Edits to a minibinder against a DUF7365 domain-containing protein

Target sequence: MIHFTPEDISMMVGFIGILLGIYGNFKGSVVAQEKRMVVIEKDIENMRDFRLTAVRRLDNHDEQNKSLLILAEQVKALSEDMKELKALIQNKNN

Starting binder: SLEEDIDDFLELSDIAIELAEQLQKLEKEIEKAVDDLLKNYSDDDRKKVIKLFRKQLKLSKKFAKIIKQWLKALIKINKQMVKEMKANN

Predicted starting complex, target first:
Amino acid sequence: MIHFTPEDISMMVGFIGILLGIYGNFKGSVVAQEKRMVVIEKDIENMRDFRLTAVRRLDNHDEQNKSLLILAEQVKALSEDMKELKALIQNKNN
Amino acid sequence: SLEEDIDDFLELSDIAIELAEQLQKLEKEIEKAVDDLLKNYSDDDRKKVIKLFRKQLKLSKKFAKIIKQWLKALIKINKQMVKEMKANN
Repeated sequence: MIHFTPEDISMMVGFIGILLGIYGNFKGSVVAQEKRMVVIEKDIENMRDFRLTAVRRLDNHDEQNKSLLILAEQVKALSEDMKELKALIQNKNN
Repeated sequence: SLEEDIDDFLELSDIAIELAEQLQKLEKEIEKAVDDLLKNYSDDDRKKVIKLFRKQLKLSKKFAKIIKQWLKALIKINKQMVKEMKANN
């Protein structure tokens, strides 16, 4: 079996904490978009109000996109780390 | 086992990466559709923007659900790592 140090566990807990925060922000942005979807559709149908909707969407959009990109990057990075760990486990078990 | 927990994590990772790629592509489509609508309003452009926003919401909800499952899988791996660390002490 691979030996895990307290430092390994502590680092992973720290990453999980950070990722939970970013997930919460992304989820909050999605909930906000869902609540505003009726307003967005109505404002687009009425071009007079479209500019107000676009401004509000741009503020929420930037935050949601930041969270998406960070989460995607972290998924990729941790996937590569886990593939390496899996290879070590398989090599030791063979 | 830890290997099984990692396999579950990697499966969710693949799904999350694909959804993120779809959302990034959709973002570019939305930018163009909104720009086209703002330059010269048409009913077709309005319907396209609405359809794209609805698709974005649907995919974003799915991504949030997959990331939640992915985080649970990561926590499960961490718990197994603690268990194995204690077994080696």

All structures and outcomes here were computed, not measured, and each effect on binding reflects how a predictive model judged the interface.

1. The first design made E27H in the binder's first helix, where Glu27 lay against target His61 and hydrogen-bonded to it. It scored level with the starting binder, which remained the template. His27 touched target His61, Asp62 and Asn65, with its hydrogen bond now going to Asp62. Trading one polar partner for another may have been an even exchange.

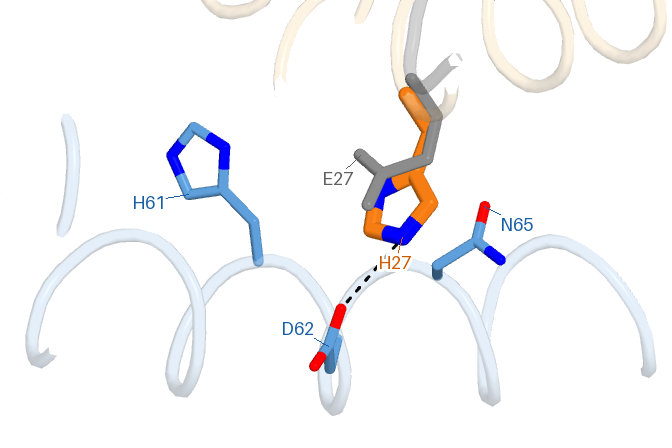
E27H beside target His61, Asp62 and Asn65, with the old side chain gray, the new one orange and target residues blue. Dashes in these pictures mark polar contacts in a single prediction; the text goes by what most predictions agree on, which may be fewer bonds.

2. E27I/L71Y/L74R changed Glu27 and two second-helix leucines: binder Leu71 touched target Leu19, Leu20 and Tyr23, and Leu74 touched target Met12 and Ile16. The design scored below the template. Ile27 made no hydrogen bond, Tyr71 bonded to the target backbone, and Arg74 sat among target Met12, Ile16 and Met82. Placing a charge in such oily surroundings was a plausible cost, though the edits were not separated.

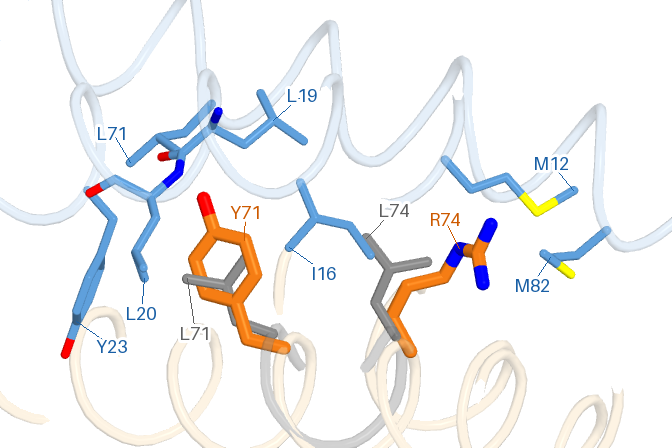
L71Y and L74R among target Met12, Ile16, Leu19, Leu20, Tyr23 and Met82.

3. In Y41N/Q56F, the residues replaced were Tyr41, in the binder's loop against target Met47, and Gln56, in the second helix and hydrogen-bonded to target Gln33. The model found binding about as likely as before, and the template stayed. Asn41 met target Arg51, and Phe56 rested on target His61. The new ring contact may have offset the lost hydrogen bond.

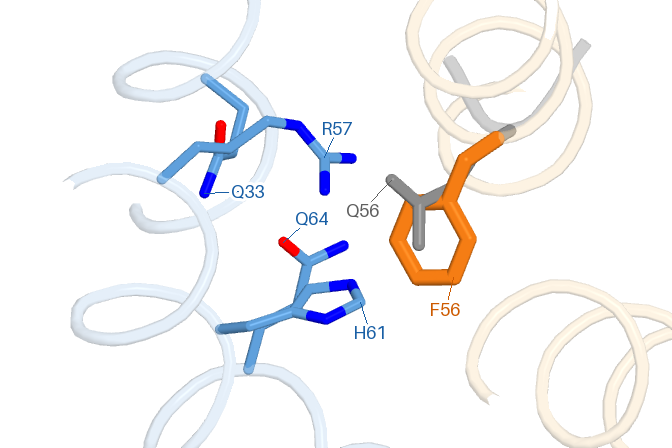
Q56F with target Gln33, Arg57, His61 and Gln64.

4. E84I altered a glutamate near the end of the second helix that leaned on target Phe4. This design scored above the template and replaced it. Ile84 touched the same phenylalanine, so the gain probably came from the nature of the contact: a branched hydrocarbon suits an aromatic ring better than a carboxylate that prefers water.

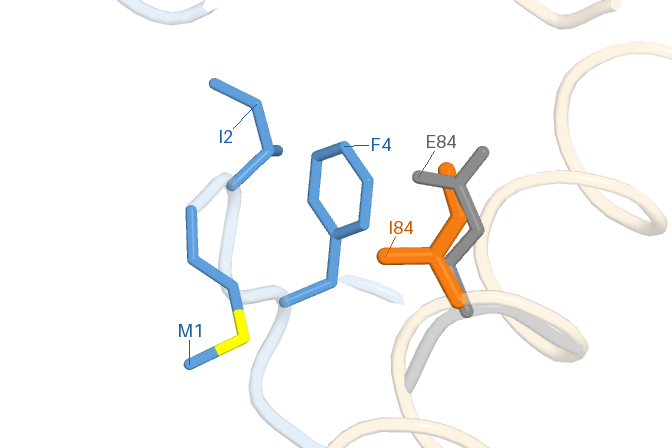
E84I next to target Met1, Ile2 and Phe4.

5. Y41D returned to the loop, where in this template Tyr41 only grazed target Ile44, Glu45 and Asp49. The score was essentially unchanged, and the edit was dropped. Asp41 formed a salt bridge with target Arg51, and binder Leu37 and Leu38 also met that arginine. A charge pair on a loop may gain little over leaving both groups in water.

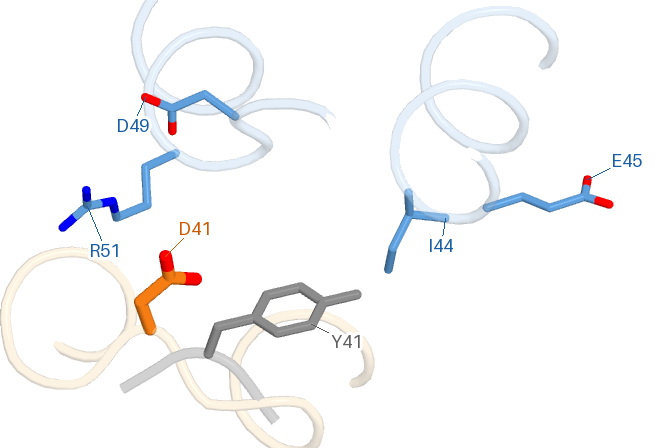
Y41D with target Ile44, Glu45, Asp49 and Arg51.

6. F9L/E27H/Q56F replaced first-helix Phe9, which lay on target Leu78 and Met82, along with Glu27 and Gln56, hydrogen-bonded to target His61 and Gln33 respectively. By the model, the design was more likely to bind, and it became the template. Leu9 kept only the Met82 contact, His27 bonded to target Asp62, and both His27 and Phe56 touched target His61. Neither E27H nor Q56F had helped in earlier designs, so the gain could reflect their pairing around His61, the smaller Leu9, or both.

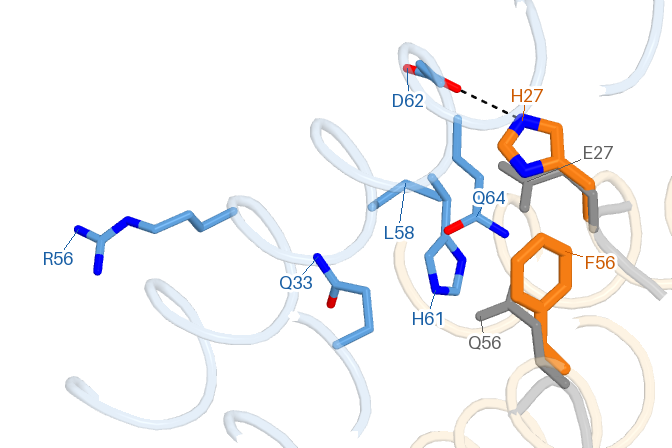
E27H and Q56F around target Gln33, His61, Asp62 and Gln64.

7. Next came E31R/A64V/N78P. In the first helix, Glu31 touched target Leu58 near the like charge of Asp62; in the second, Ala64 touched target Phe26, and Asn78 touched target Met12 and Ile16. The result scored below the template. Arg31 formed a salt bridge with Asp62, Val64 reached more of the target, and Pro78 added target Val13. Proline cannot donate a helical backbone hydrogen bond, making it the likeliest liability, and binder Leu71 and Leu74 each lost a contact nearby.

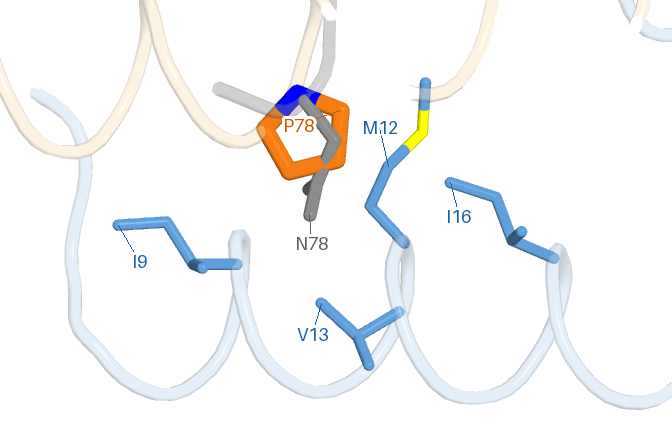
N78P facing target Ile9, Met12, Val13 and Ile16.

8. I6V/F63M edited both helices: Ile6 nestled against target Met82, Leu85 and Lys86, and Phe63 against target Phe26, Leu68 and Leu71. The model rated this design far less likely to bind. The binder shifted, bringing Val6 to target Ser79, Met82 and Lys83, while Met63 lacked the contact with target Leu71. Either original side chain may have helped hold the helices in register.

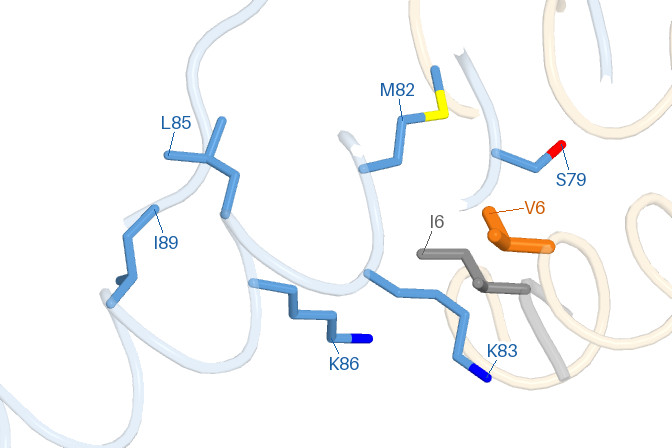
I6V with target Ser79, Met82, Lys83, Leu85 and Lys86.

9. Y41N/A64V combined changes at Tyr41, now against target Met47 and Arg51, and Ala64, against target Phe26. It scored above the template, and both edits were carried forward. Asn41 retained the Arg51 contact, while Val64 touched target Tyr23, Phe26, Lys27 and Val30. Valine plausibly filled space that alanine left empty, although its contribution was not isolated.

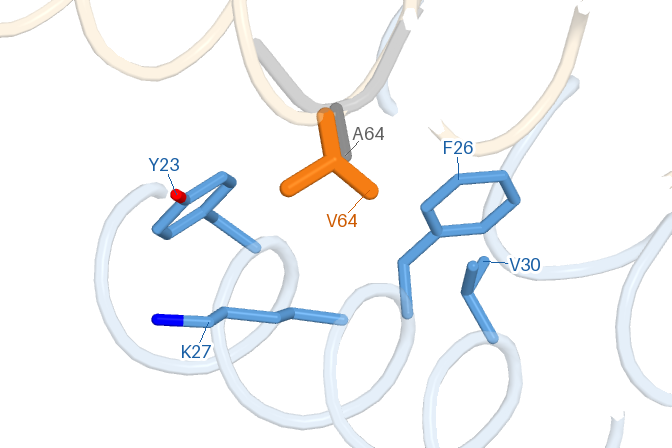
A64V amid target Tyr23, Phe26, Lys27 and Val30.

10. S13D/I84S replaced first-helix Ser13, hydrogen-bonded to target Ser79, and Ile84, on target Phe4. The design scored about even with the template, which was retained. Asp13 preserved the bond and added target Val75; Ser84 still touched Phe4 and bonded to the backbone of target Ile2. Unless the edits offset each other, the earlier gain at position 84 may have owed as much to removing glutamate as to adding isoleucine.

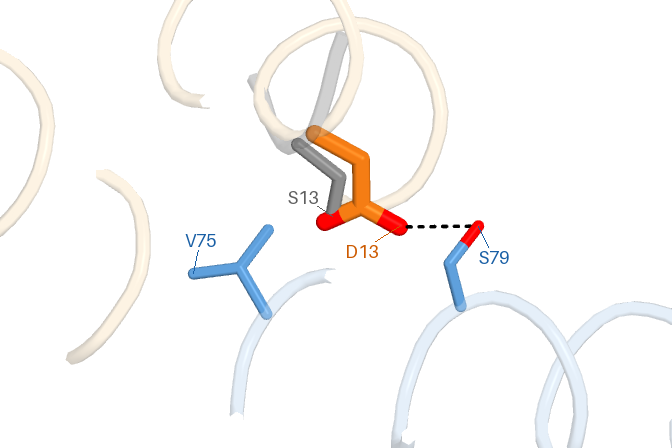
S13D beside target Val75 and Ser79.

11. The residues changed in N41D/N78P/M85A were Asn41, on target Arg51; Asn78, on target Met12 and Ile16; and second-helix Met85, spanning target Phe4, Thr5, Pro6 and Ile9. The design fell far below the template in score. Asp41 made a salt bridge with Arg51 and Pro78 again reached target Val13, but Ala85 scarcely met the target. Aspartate at 41 had been harmless in design 5, so the proline and the lost methionine packing were the stronger suspects.

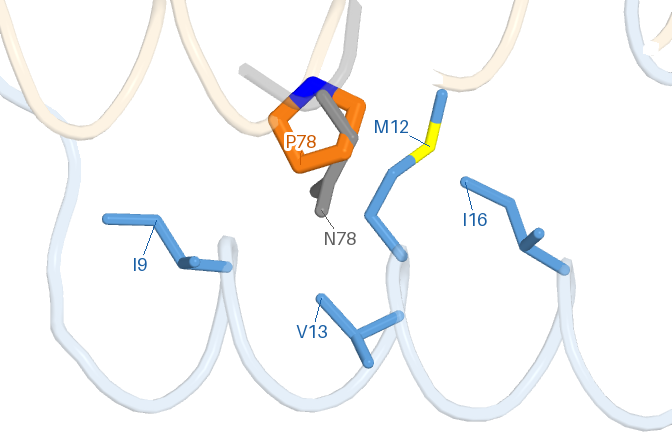
N78P with target Ile9, Met12, Val13 and Ile16.

12. L38S acted near the end of the first helix, where Leu38 lay across target Arg51 and Val55. Binding was far less likely, by the model. Ser38 hardly reached either residue, and binder Phe53 lost target Phe50 and Ala54. Leucine probably anchored this end of the interface by covering the valine and the hydrocarbon stem of the arginine, which a short polar side chain could not do.

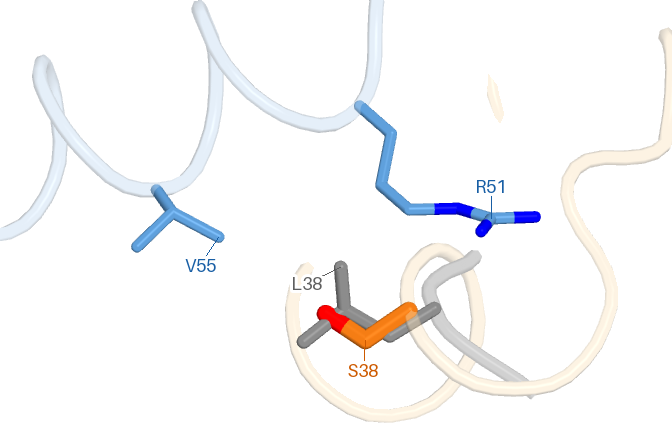
L38S opposite target Arg51 and Val55.

13. L37V/R46L changed residues flanking the loop: Leu37 touched target Phe50 and Arg51, and Arg46 touched target Ile44 and Phe50. This design scored far below the template. Val37 met target Val55 instead and Leu46 met Arg51, so both left Phe50. Farther away, binder His27 lost its bond to target Asp62. Shorter side chains may have loosened the hold on Phe50 and disturbed the neighboring contacts.

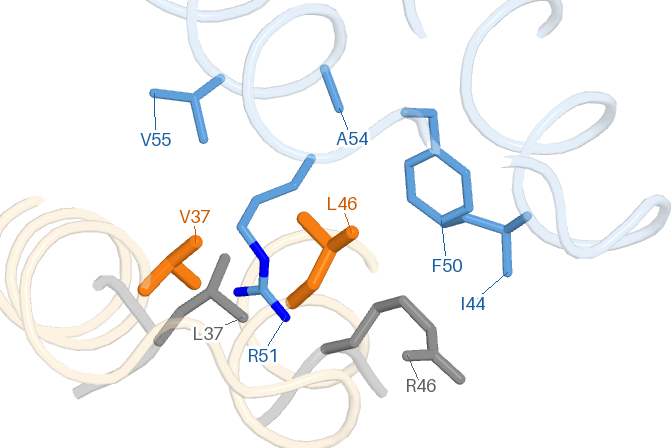
L37V and R46L with target Ile44, Phe50, Arg51, Ala54 and Val55.

14. E31R alone reversed the charge of Glu31, which touched target Leu58 and sat close to Asp62. The model saw no real difference, and the template stood. Arg31 kept the leucine contact and replaced the apparent repulsion with a salt bridge, perhaps too exposed to water to matter. With Val64 also accommodated, this pointed further toward proline as the trouble in design 7.

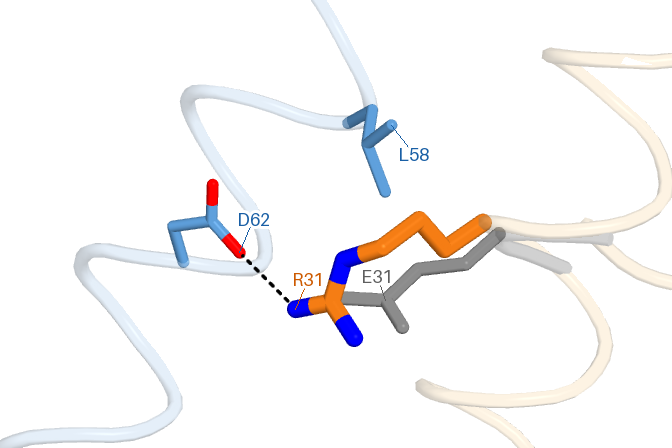
E31R near target Leu58 and Asp62.

15. V34Y put an aromatic ring in the first helix where Val34 contacted target Ala54 and Leu58. The design was far less likely to bind, by the model. Tyr34 touched only Ala54, binder Glu31 lost target Leu58, and binder Leu37 and Leu38 both lost target Arg51. The ring was probably too bulky for this close approach and displaced its neighbors.

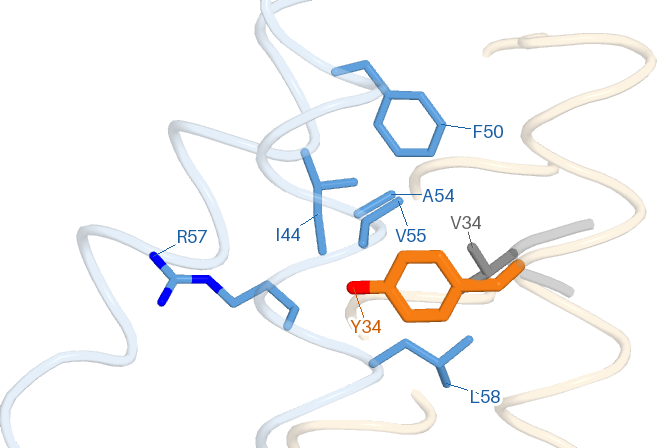
V34Y with target Phe50, Ala54, Val55 and Leu58.

16. L37Y enlarged Leu37, the first-helix residue resting on target Phe50 and Arg51. Its score came out far below the template's. Tyr37 kept both partners, added target Ala54 and hydrogen-bonded to the Arg51 backbone, while binder Phe53 lost target Met37. These contacts did not readily explain so large a drop. Together with design 13, the result suggested a site fitted to leucine's size and shape.

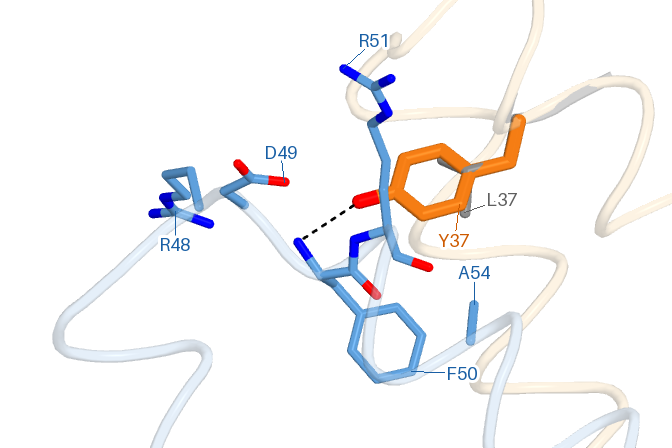
L37Y against target Phe50, Arg51 and Ala54.

17. I17M substituted a flexible side chain for first-helix Ile17, which touched target Val75 and Lys76. The design scored on a par with the template and was not kept. Met17 retained only Lys76, while binder Ile6 gained target Lys86 and binder Ala20 gained target Leu68. The position seemed to accept either hydrophobic residue.

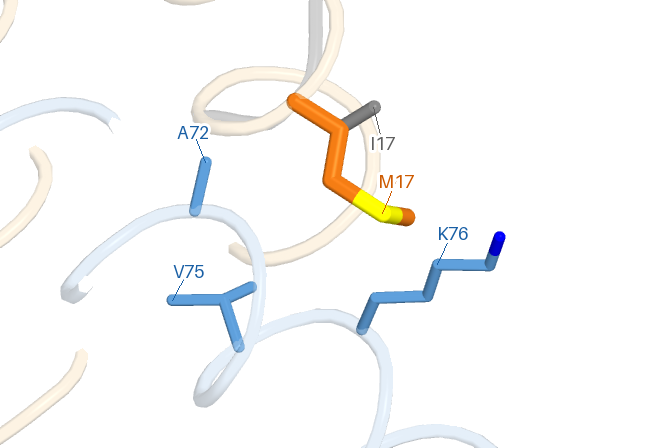
I17M alongside target Ala72, Val75 and Lys76.

18. K68G removed the side chain of second-helix Lys68, which lay along target Tyr23. The model judged this design more likely to bind, and it became the template. Gly68 had almost no contact with the tyrosine, but the backbone of binder Val64 now hydrogen-bonded to it. Glycine usually weakens a helix, yet here the vacated space may have let Tyr23 reach that backbone.

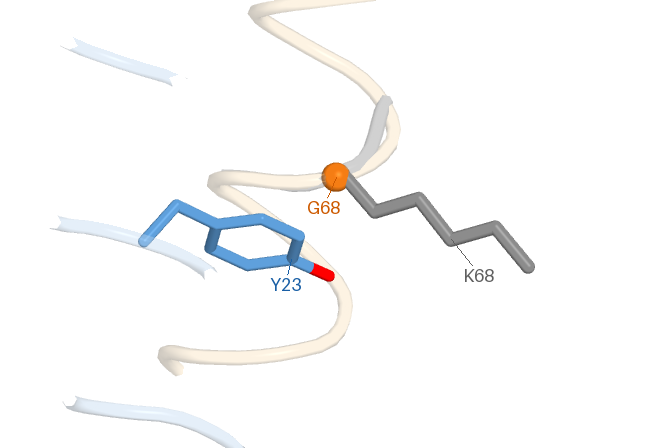
K68G next to target Tyr23.

19. E3L/W70L replaced first-helix Glu3, which touched target Lys86 and hydrogen-bonded to Gln90, and second-helix Trp70, which spanned target Leu19, Val75 and Leu78. It scored below the template and was set aside. Leu3 added target Ile89 but lost the hydrogen bond, Leu70 reached only Val75, and the bond from binder Val64 to target Tyr23 disappeared. Losing the broad tryptophan ring was a likely cost, though E3L may have contributed.

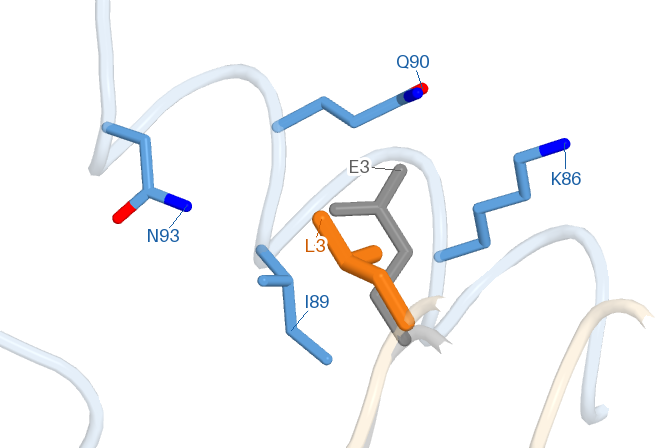
E3L with target Lys86, Ile89, Gln90 and Asn93.

The best design overall was design 18, carrying F9L/E27H/Y41N/Q56F/A64V/K68G/E84I. It scored far above the starting binder, and its interface was predicted with confidence.

Final binder: SLEEDIDDLLELSDIAIELAEQLQKLHKEIEKAVDDLLKNNSDDDRKKVIKLFRKFLKLSKKFVKIIGQWLKALIKINKQMVKIMKANN

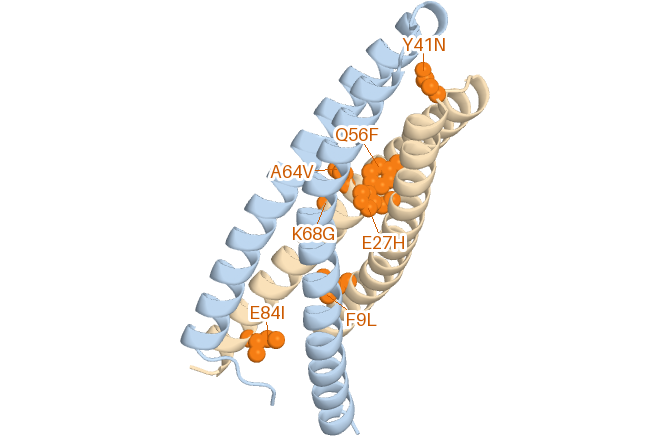
The whole final complex, with the target pale blue, the binder pale orange and the side chains that differ from the start as orange spheres.

The predictions favored two continuous helices presenting well-fitted hydrophobic side chains along the target. The clearest requirements lay just before the binder's loop, facing target Phe50, Arg51, Ala54, Val55 and Leu58: a compact residue such as valine at 34, and leucines at 37 and 38. Tyrosine at 34 or 37 and serine at 38 were each strongly disfavored. Evidence from combined edits also supported keeping binder Ile6, Phe63, Trp70, Leu74 and Met85 on their largely nonpolar patches.

Around target Tyr23 and Phe26, the model preferred valine at binder position 64 with room left at 68. Beside target Phe4, it favored an uncharged residue at 84 over glutamate. Binder His27 and Phe56 suited target His61, though they helped only together and alongside Leu9. New salt bridges from binder positions 31 and 41 brought no predicted benefit on their own. The changes to avoid, by these predictions, were crowding or hollowing out the site before the loop and, less certainly, placing proline at 78 or a charge among the hydrophobic contacts at 74.